A phenylalanine, held in a loop beside a proline, stood out from the largely β-strand site on the target, TATA-box-binding protein C of Halobacterium salinarum. The structures and binding changes described here, however plausible, were computed rather than measured.

Target sequence: MTVEIANIVGSGDLGVELDVEPLEADLSTPYSEYDPSNYHGLYVRLEENGPLITVYRSGKYIITGCASMESLHETNEEFLGMLADLGVTEEDTQTGFTVENVVCTAMLDELVSLNALAIGLGLEVTEYEPEQFPGLVYRPEEIGAVLLVFANGKMVITGAKDTETAESAYEYFQSKVQELV

Starting 70-residue minibinder: HPPTRAEIAQKIAEKYAKLSPQMTDKELLKEIWEVALKEEGGEKINATVLQVMIIDIISIMIKEGLLNDQ

Binder helix 2 met that phenylalanine, target F133, and its neighbour P134. Helix 3 ran across the strands from target F150 to K60, while helix 1 faced target Y43, R45 and L52.

## Step 1: positions 61 and 69

M61→H with D69→S made predicted binding far weaker than for the starting design, and no reliable complex emerged. Binder M61 had only grazed the target, whereas D69 had rested on target H40 and Y56 and hydrogen-bonded to the backbone of R57 and S58. Serine may have been too short to replace it.

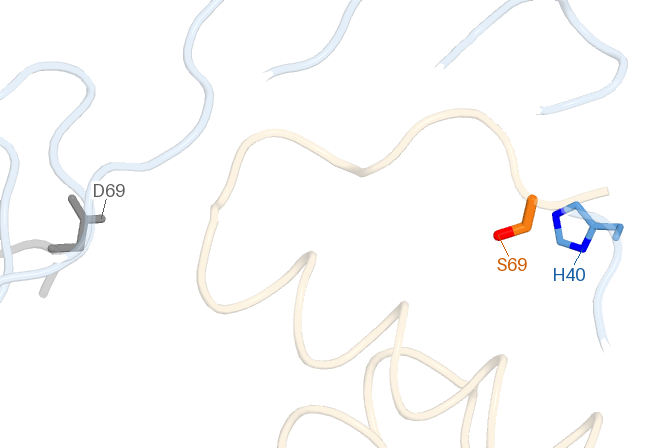
D69→S near target H40, with the old binder laid onto the new pose (old side chain gray, new orange, target residues blue). Here and below, any dashes link polar atoms that lie close in one sampled model; the description keeps to bonds found in a majority of the models.

## Step 2: positions 45, 60 and 68

After I45→D, I60→R and N68→Q, predicted binding was far weaker. Binder I45 had packed against target F150 and K154, and I60 against I62 and E100; N68 had no lasting partner. Charging two nonpolar contacts probably cost packing, although the new pose was too uncertain to confirm this.

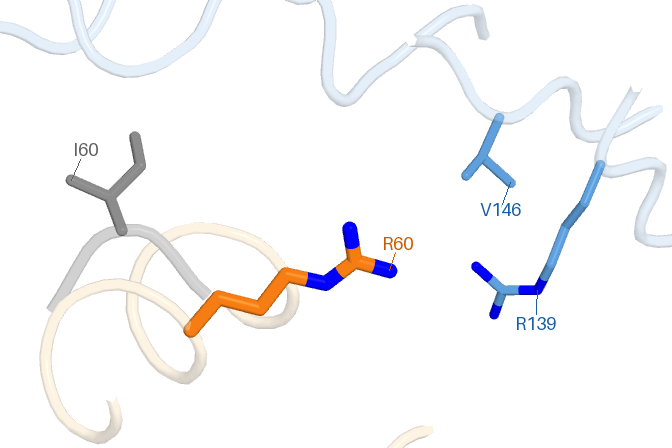
I60→R with target R139 and V146, the old binder overlaid on the new pose.

## Step 3: positions 48 and 53

Pairing T48→F with M53→L weakened predicted binding. Binder T48 had sat against target F150 and V156, and M53 against N7. The variant could not be placed confidently, so crowding by the larger phenylalanine remained only a possibility.

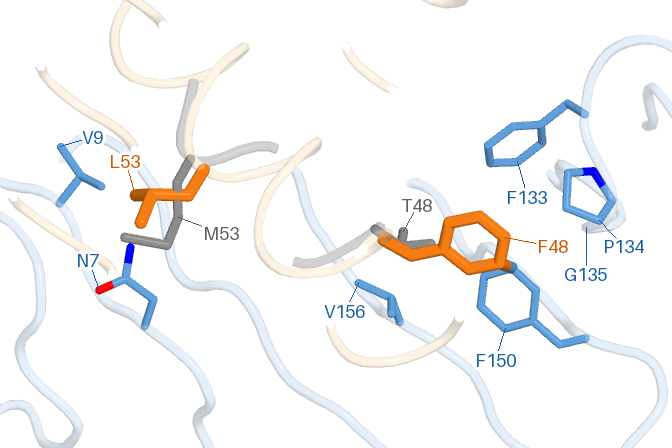
T48→F and M53→L among target N7, F133, F150 and V156.

## Step 4: positions 61 and 67

M61→H and L67→Q left predicted binding about the same, and the starting design remained the current lead. Binder H61 hydrogen-bonded to target Y39 and Q67 to target K60, replacing marginal contacts, but helix 1 lost some packing. Tolerance of histidine here cast suspicion on D69→S in step 1.

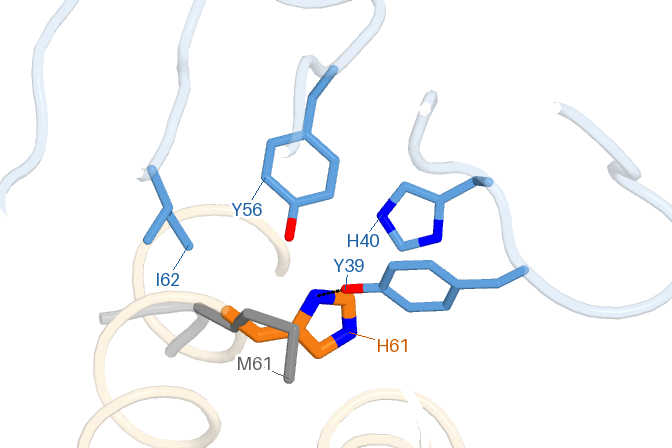
M61→H beside target Y39, H40, Y56 and I62.

## Step 5: positions 14, 33 and 48

Far weaker predicted binding followed E14→Q, W33→F and T48→A. Binder E14 had hydrogen-bonded to target Y43, W33 had covered F133 and P134, and T48 had met F150 and V156. Shrinking two packing residues may have removed too much surface, but no dependable pose was available to apportion the loss.

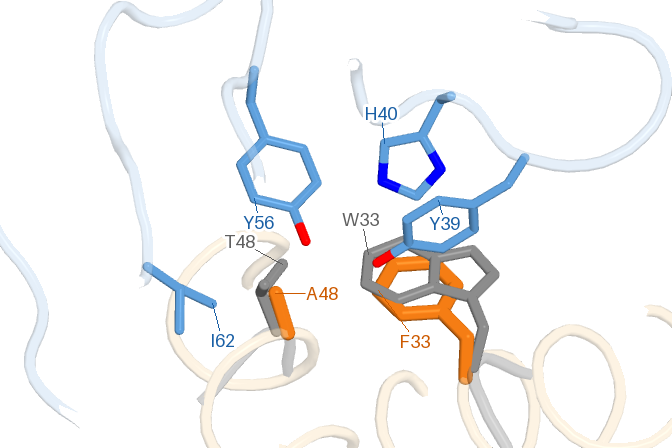
T48→A and W33→F with target Y39, H40, Y56 and I62, the old binder overlaid on the new pose.

## Step 6: positions 51 and 63

With Q51→W and K63→D, predicted binding was stronger, and this design became the current lead. Binder Q51 had hardly reached target F133, whereas the broad tryptophan ring packed against it. Position 63 lost its salt bridge to target E100, so aromatic packing seemed the likelier benefit, although neither substitution was tested alone.

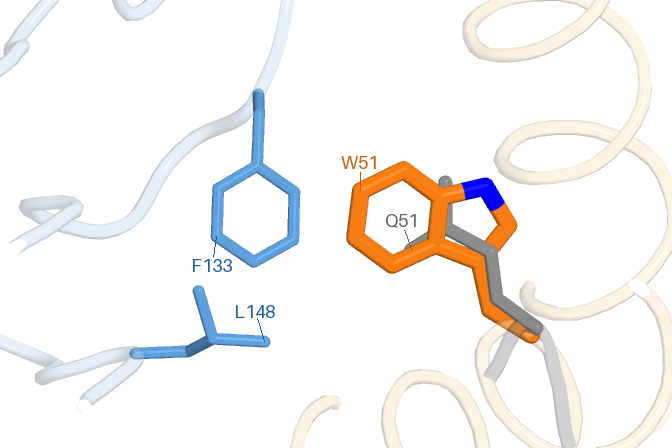
Q51→W beside target F133 and L148.

## Step 7: positions 5, 32 and 44

R5→K, I32→T and K44→Y made predicted binding far stronger, and all were carried forward. Binder Y44 lay against target P134 and F150, where lysine had met only F150. A ring plausibly suited this nonpolar patch better than a positive charge. Positions 5 and 32 made no persistent target contact, but could have acted through the binder's fold.

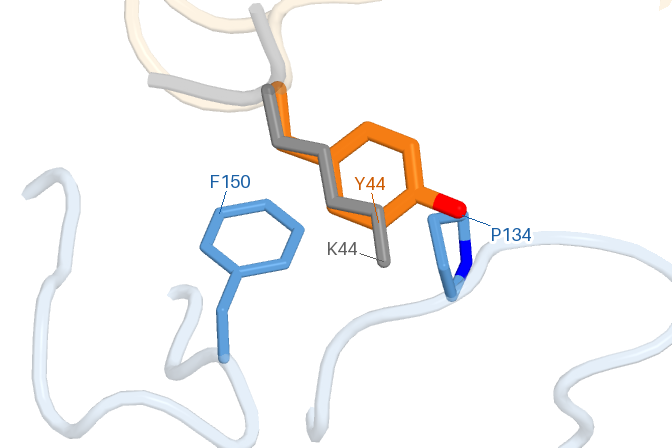
K44→Y beside target P134 and F150.

## Step 8: positions 10 and 61

Predicted binding was weaker with Q10→M and M61→L. Binder M10 still packed against target Y43 and L52 but lacked the glutamine's hydrogen bonds to T54 and Y56, while position 61 stayed marginal. This partly polar patch appeared to prefer a side chain that could both pack and bond.

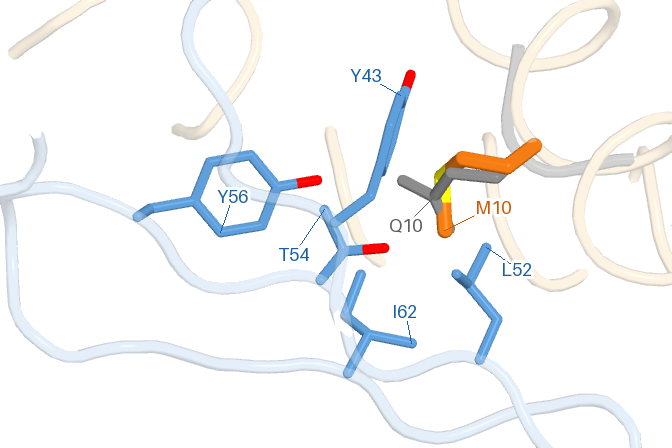
Q10→M among target Y43, L52, T54 and Y56.

## Step 9: positions 14 and 48

E14→Q with T48→A produced little change in predicted binding and was not retained. Binder Q14 kept a hydrogen bond to target Y43, and A48 still met target F150 and V156, though no longer L148. This implicated W33→F in step 5, with the caveat that the current lead had since changed.

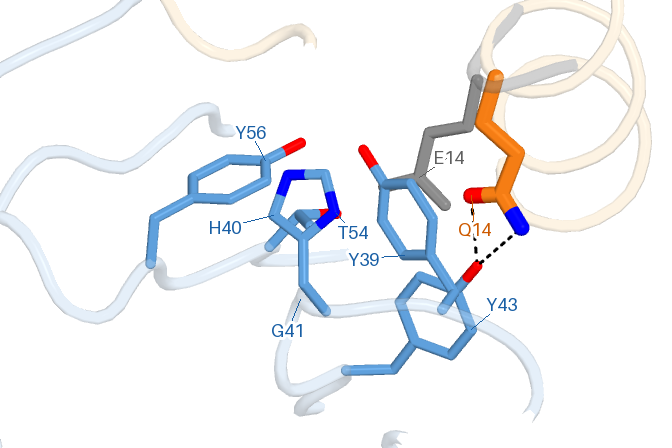
E14→Q near target Y39, H40, Y43 and Y56.

## Step 10: positions 49 and 56

The design carrying V49→W and D56→L had far weaker predicted binding and no trustworthy pose. Binder V49 had fitted against target A6, while D56 had touched V9 and hydrogen-bonded to N101. Tryptophan may have been too bulky for that fit, and leucine could not supply the hydrogen bond.

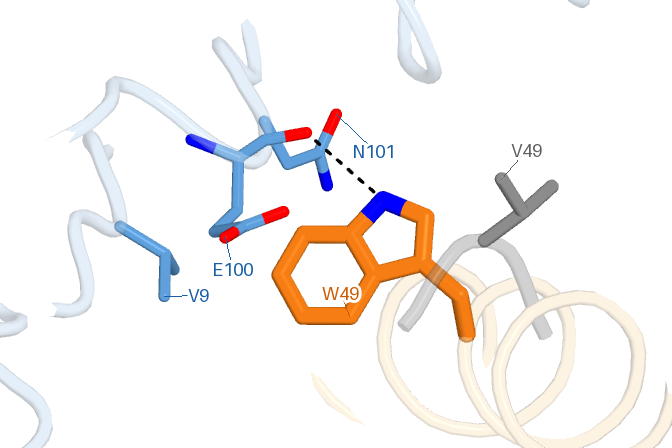
V49→W with target V9, E100 and N101, the old binder overlaid on the new pose.

## Step 11: positions 31 and 43

E31→K and E43→D strengthened predicted binding and joined the current lead. Neither binder position, in helix 2 and the following loop respectively, touched the target consistently before or after. The contacts did not explain the gain.

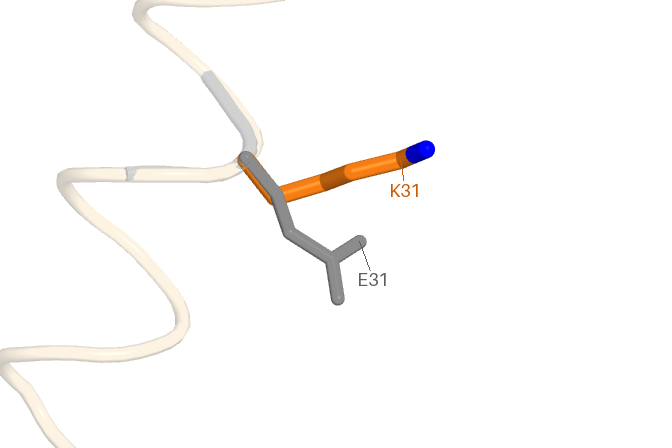
E31→K, with no target residue near enough to be drawn.

## Step 12: positions 44, 46 and 68

Predicted binding held roughly steady after Y44→L, N46→D and N68→D, which were not kept. Binder L44 retained target F150 but lost P134, and the aspartates made little or no contact. An aromatic ring at position 44 therefore seemed dispensable.

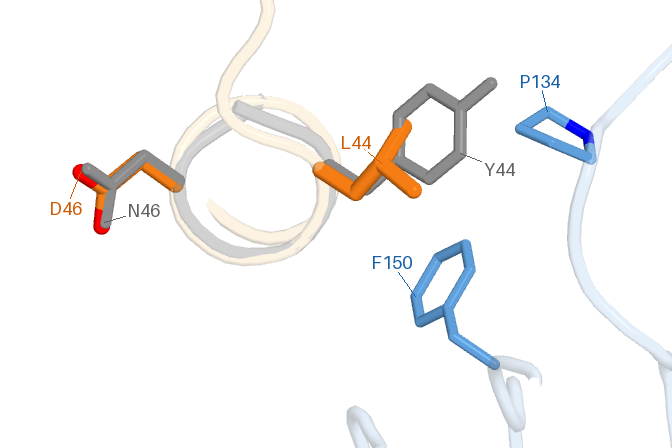
Y44→L and N46→D with target P134 and F150.

## Step 13: positions 7, 60 and 64

Together, E7→Q, I60→V and E64→V gave weaker predicted binding. Binder Q7 exchanged a salt bridge with target R45 for hydrogen bonds to Y31, E33 and R45. Binder V64 lost the salt bridge to target K60, while V60 kept the isoleucine's partners. The missing charge pairs offered a plausible, unisolated cause.

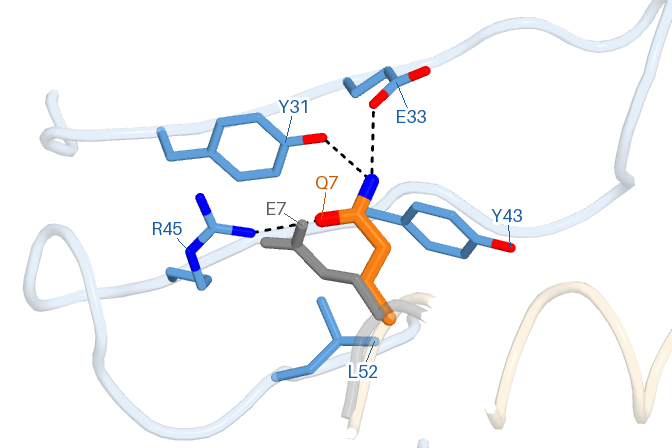
E7→Q among target Y31, E33, Y43 and R45.

## Step 14: positions 14 and 53

E14→H and M53→L resulted in weaker predicted binding. Yet binder H14 engaged target H40, Y43 and Y56 more extensively, and L53 added target T64 to N7, so their contacts did not explain the decline. M53→L had also appeared in step 3, making it a suspect, though it was never tested alone.

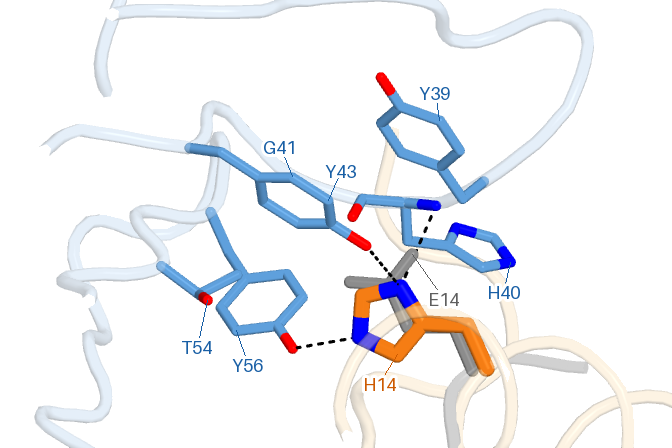
E14→H among target Y39, H40, Y43 and Y56.

## Step 15: positions 18, 48 and 60

Predicted binding weakened with K18→H, T48→V and I60→K. Binder H18 remained peripheral, V48 added target F133, and the new lysine bonded to target S11 and E100. However, binder V52 and D56 lost their packing against target V103 and V9 respectively, suggesting that the new contacts came at the expense of the seating of helix 3.

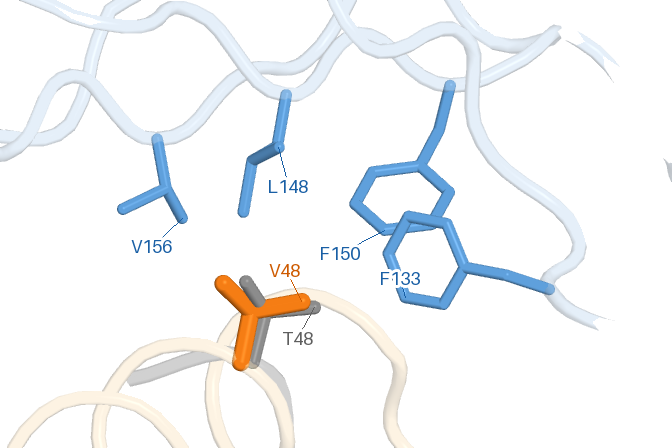
T48→V among target F133, L148, F150 and V156.

## Step 16: positions 61 and 64

M61→I and E64→G made no appreciable difference to predicted binding, and the current lead stood. Binder position 61 still only brushed target Y56 and I62. Glycine kept the backbone hydrogen bond to target K60 without the salt bridge, suggesting that the loss in step 13 owed more to position 7 or 60.

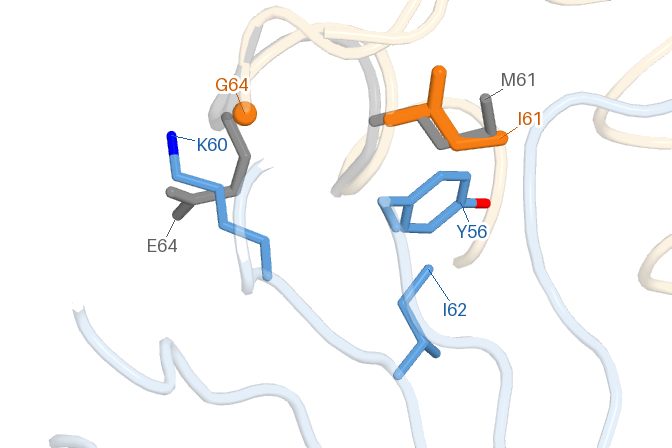
E64→G and M61→I near target Y56, K60 and I62.

## Step 17: positions 44 and 63

With Y44→E and D63→K, predicted binding was essentially unchanged, and neither was adopted. Binder E44 still packed against target P134 and F150, and K63 regained its salt bridge to target E100. Unless the effects cancelled, this supported W51 as the source of the gain in step 6 and argued against crediting step 7 to the tyrosine ring alone.

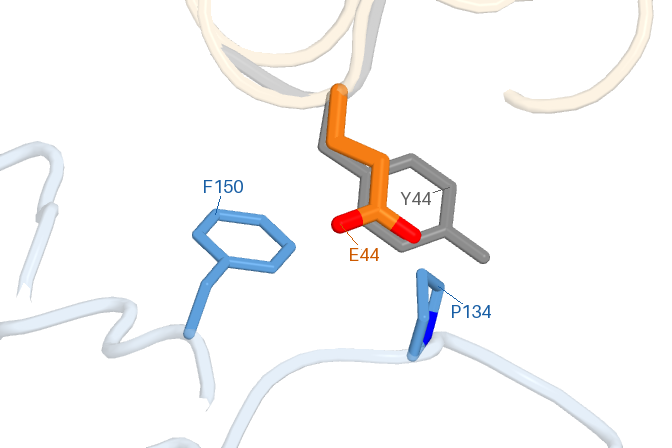
Y44→E beside target P134 and F150.

## Step 18: positions 56, 57 and 66

Weaker predicted binding came from D56→L, I57→L and L66→T. Binder L56 kept its packing but lost the hydrogen bond to target N101. Binder L57 settled against target I62, and T66 traded packing against target K60 for a backbone hydrogen bond to H40. As in step 10, removing the polar partner of N101 may have contributed.

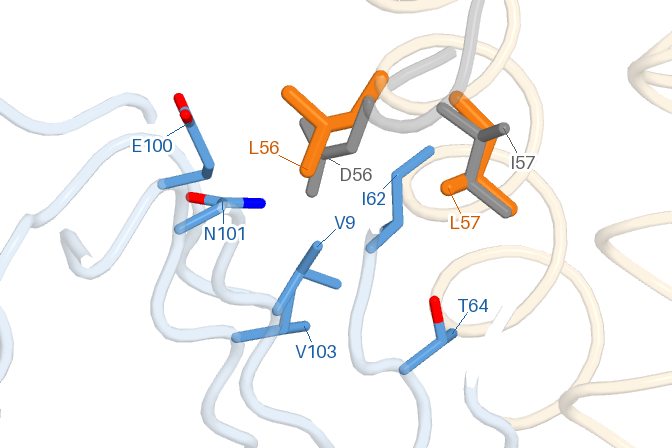
D56→L and I57→L among target V9, I62, T64 and N101.

## The final design and the target's preferences

The best design was that of step 11, with far stronger predicted binding than the start and a confidently modelled interface. It carried R5→K, E31→K, I32→T, E43→D, K44→Y, Q51→W and K63→D.

Final sequence: HPPTKAEIAQKIAEKYAKLSPQMTDKELLKKTWEVALKEEGGDYINATVLWVMIIDIISIMIDEGLLNDQ

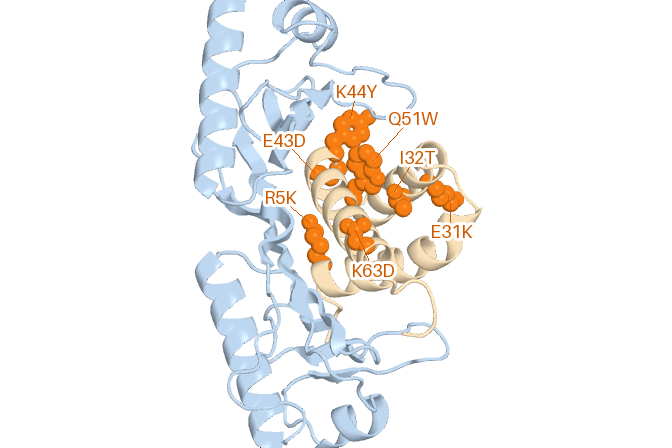
The final complex, with the target pale blue, the binder pale orange and side chains differing from the start as orange spheres.

The predictions favored large aromatics at binder positions 33 and 51 around target F133, and nonpolar packing along helix 3 from I45, V49, V52, M53 and I60, with a small residue at 48. They also appeared to favor specific polar partners: binder E7 for target R45, Q10 for T54 and Y56, D56 for N101, and D69 near H40. Position 44 accepted tyrosine, leucine or glutamate against target F150, and positions 61 and 63 seemed permissive.

The predictions disfavored designs with bulky rings at binder position 48 or 49, charges at 45 or 60, or nonpolar replacements at 10 or 56, although each was tested only in combination. Extra contacts did not by themselves ensure stronger predicted binding.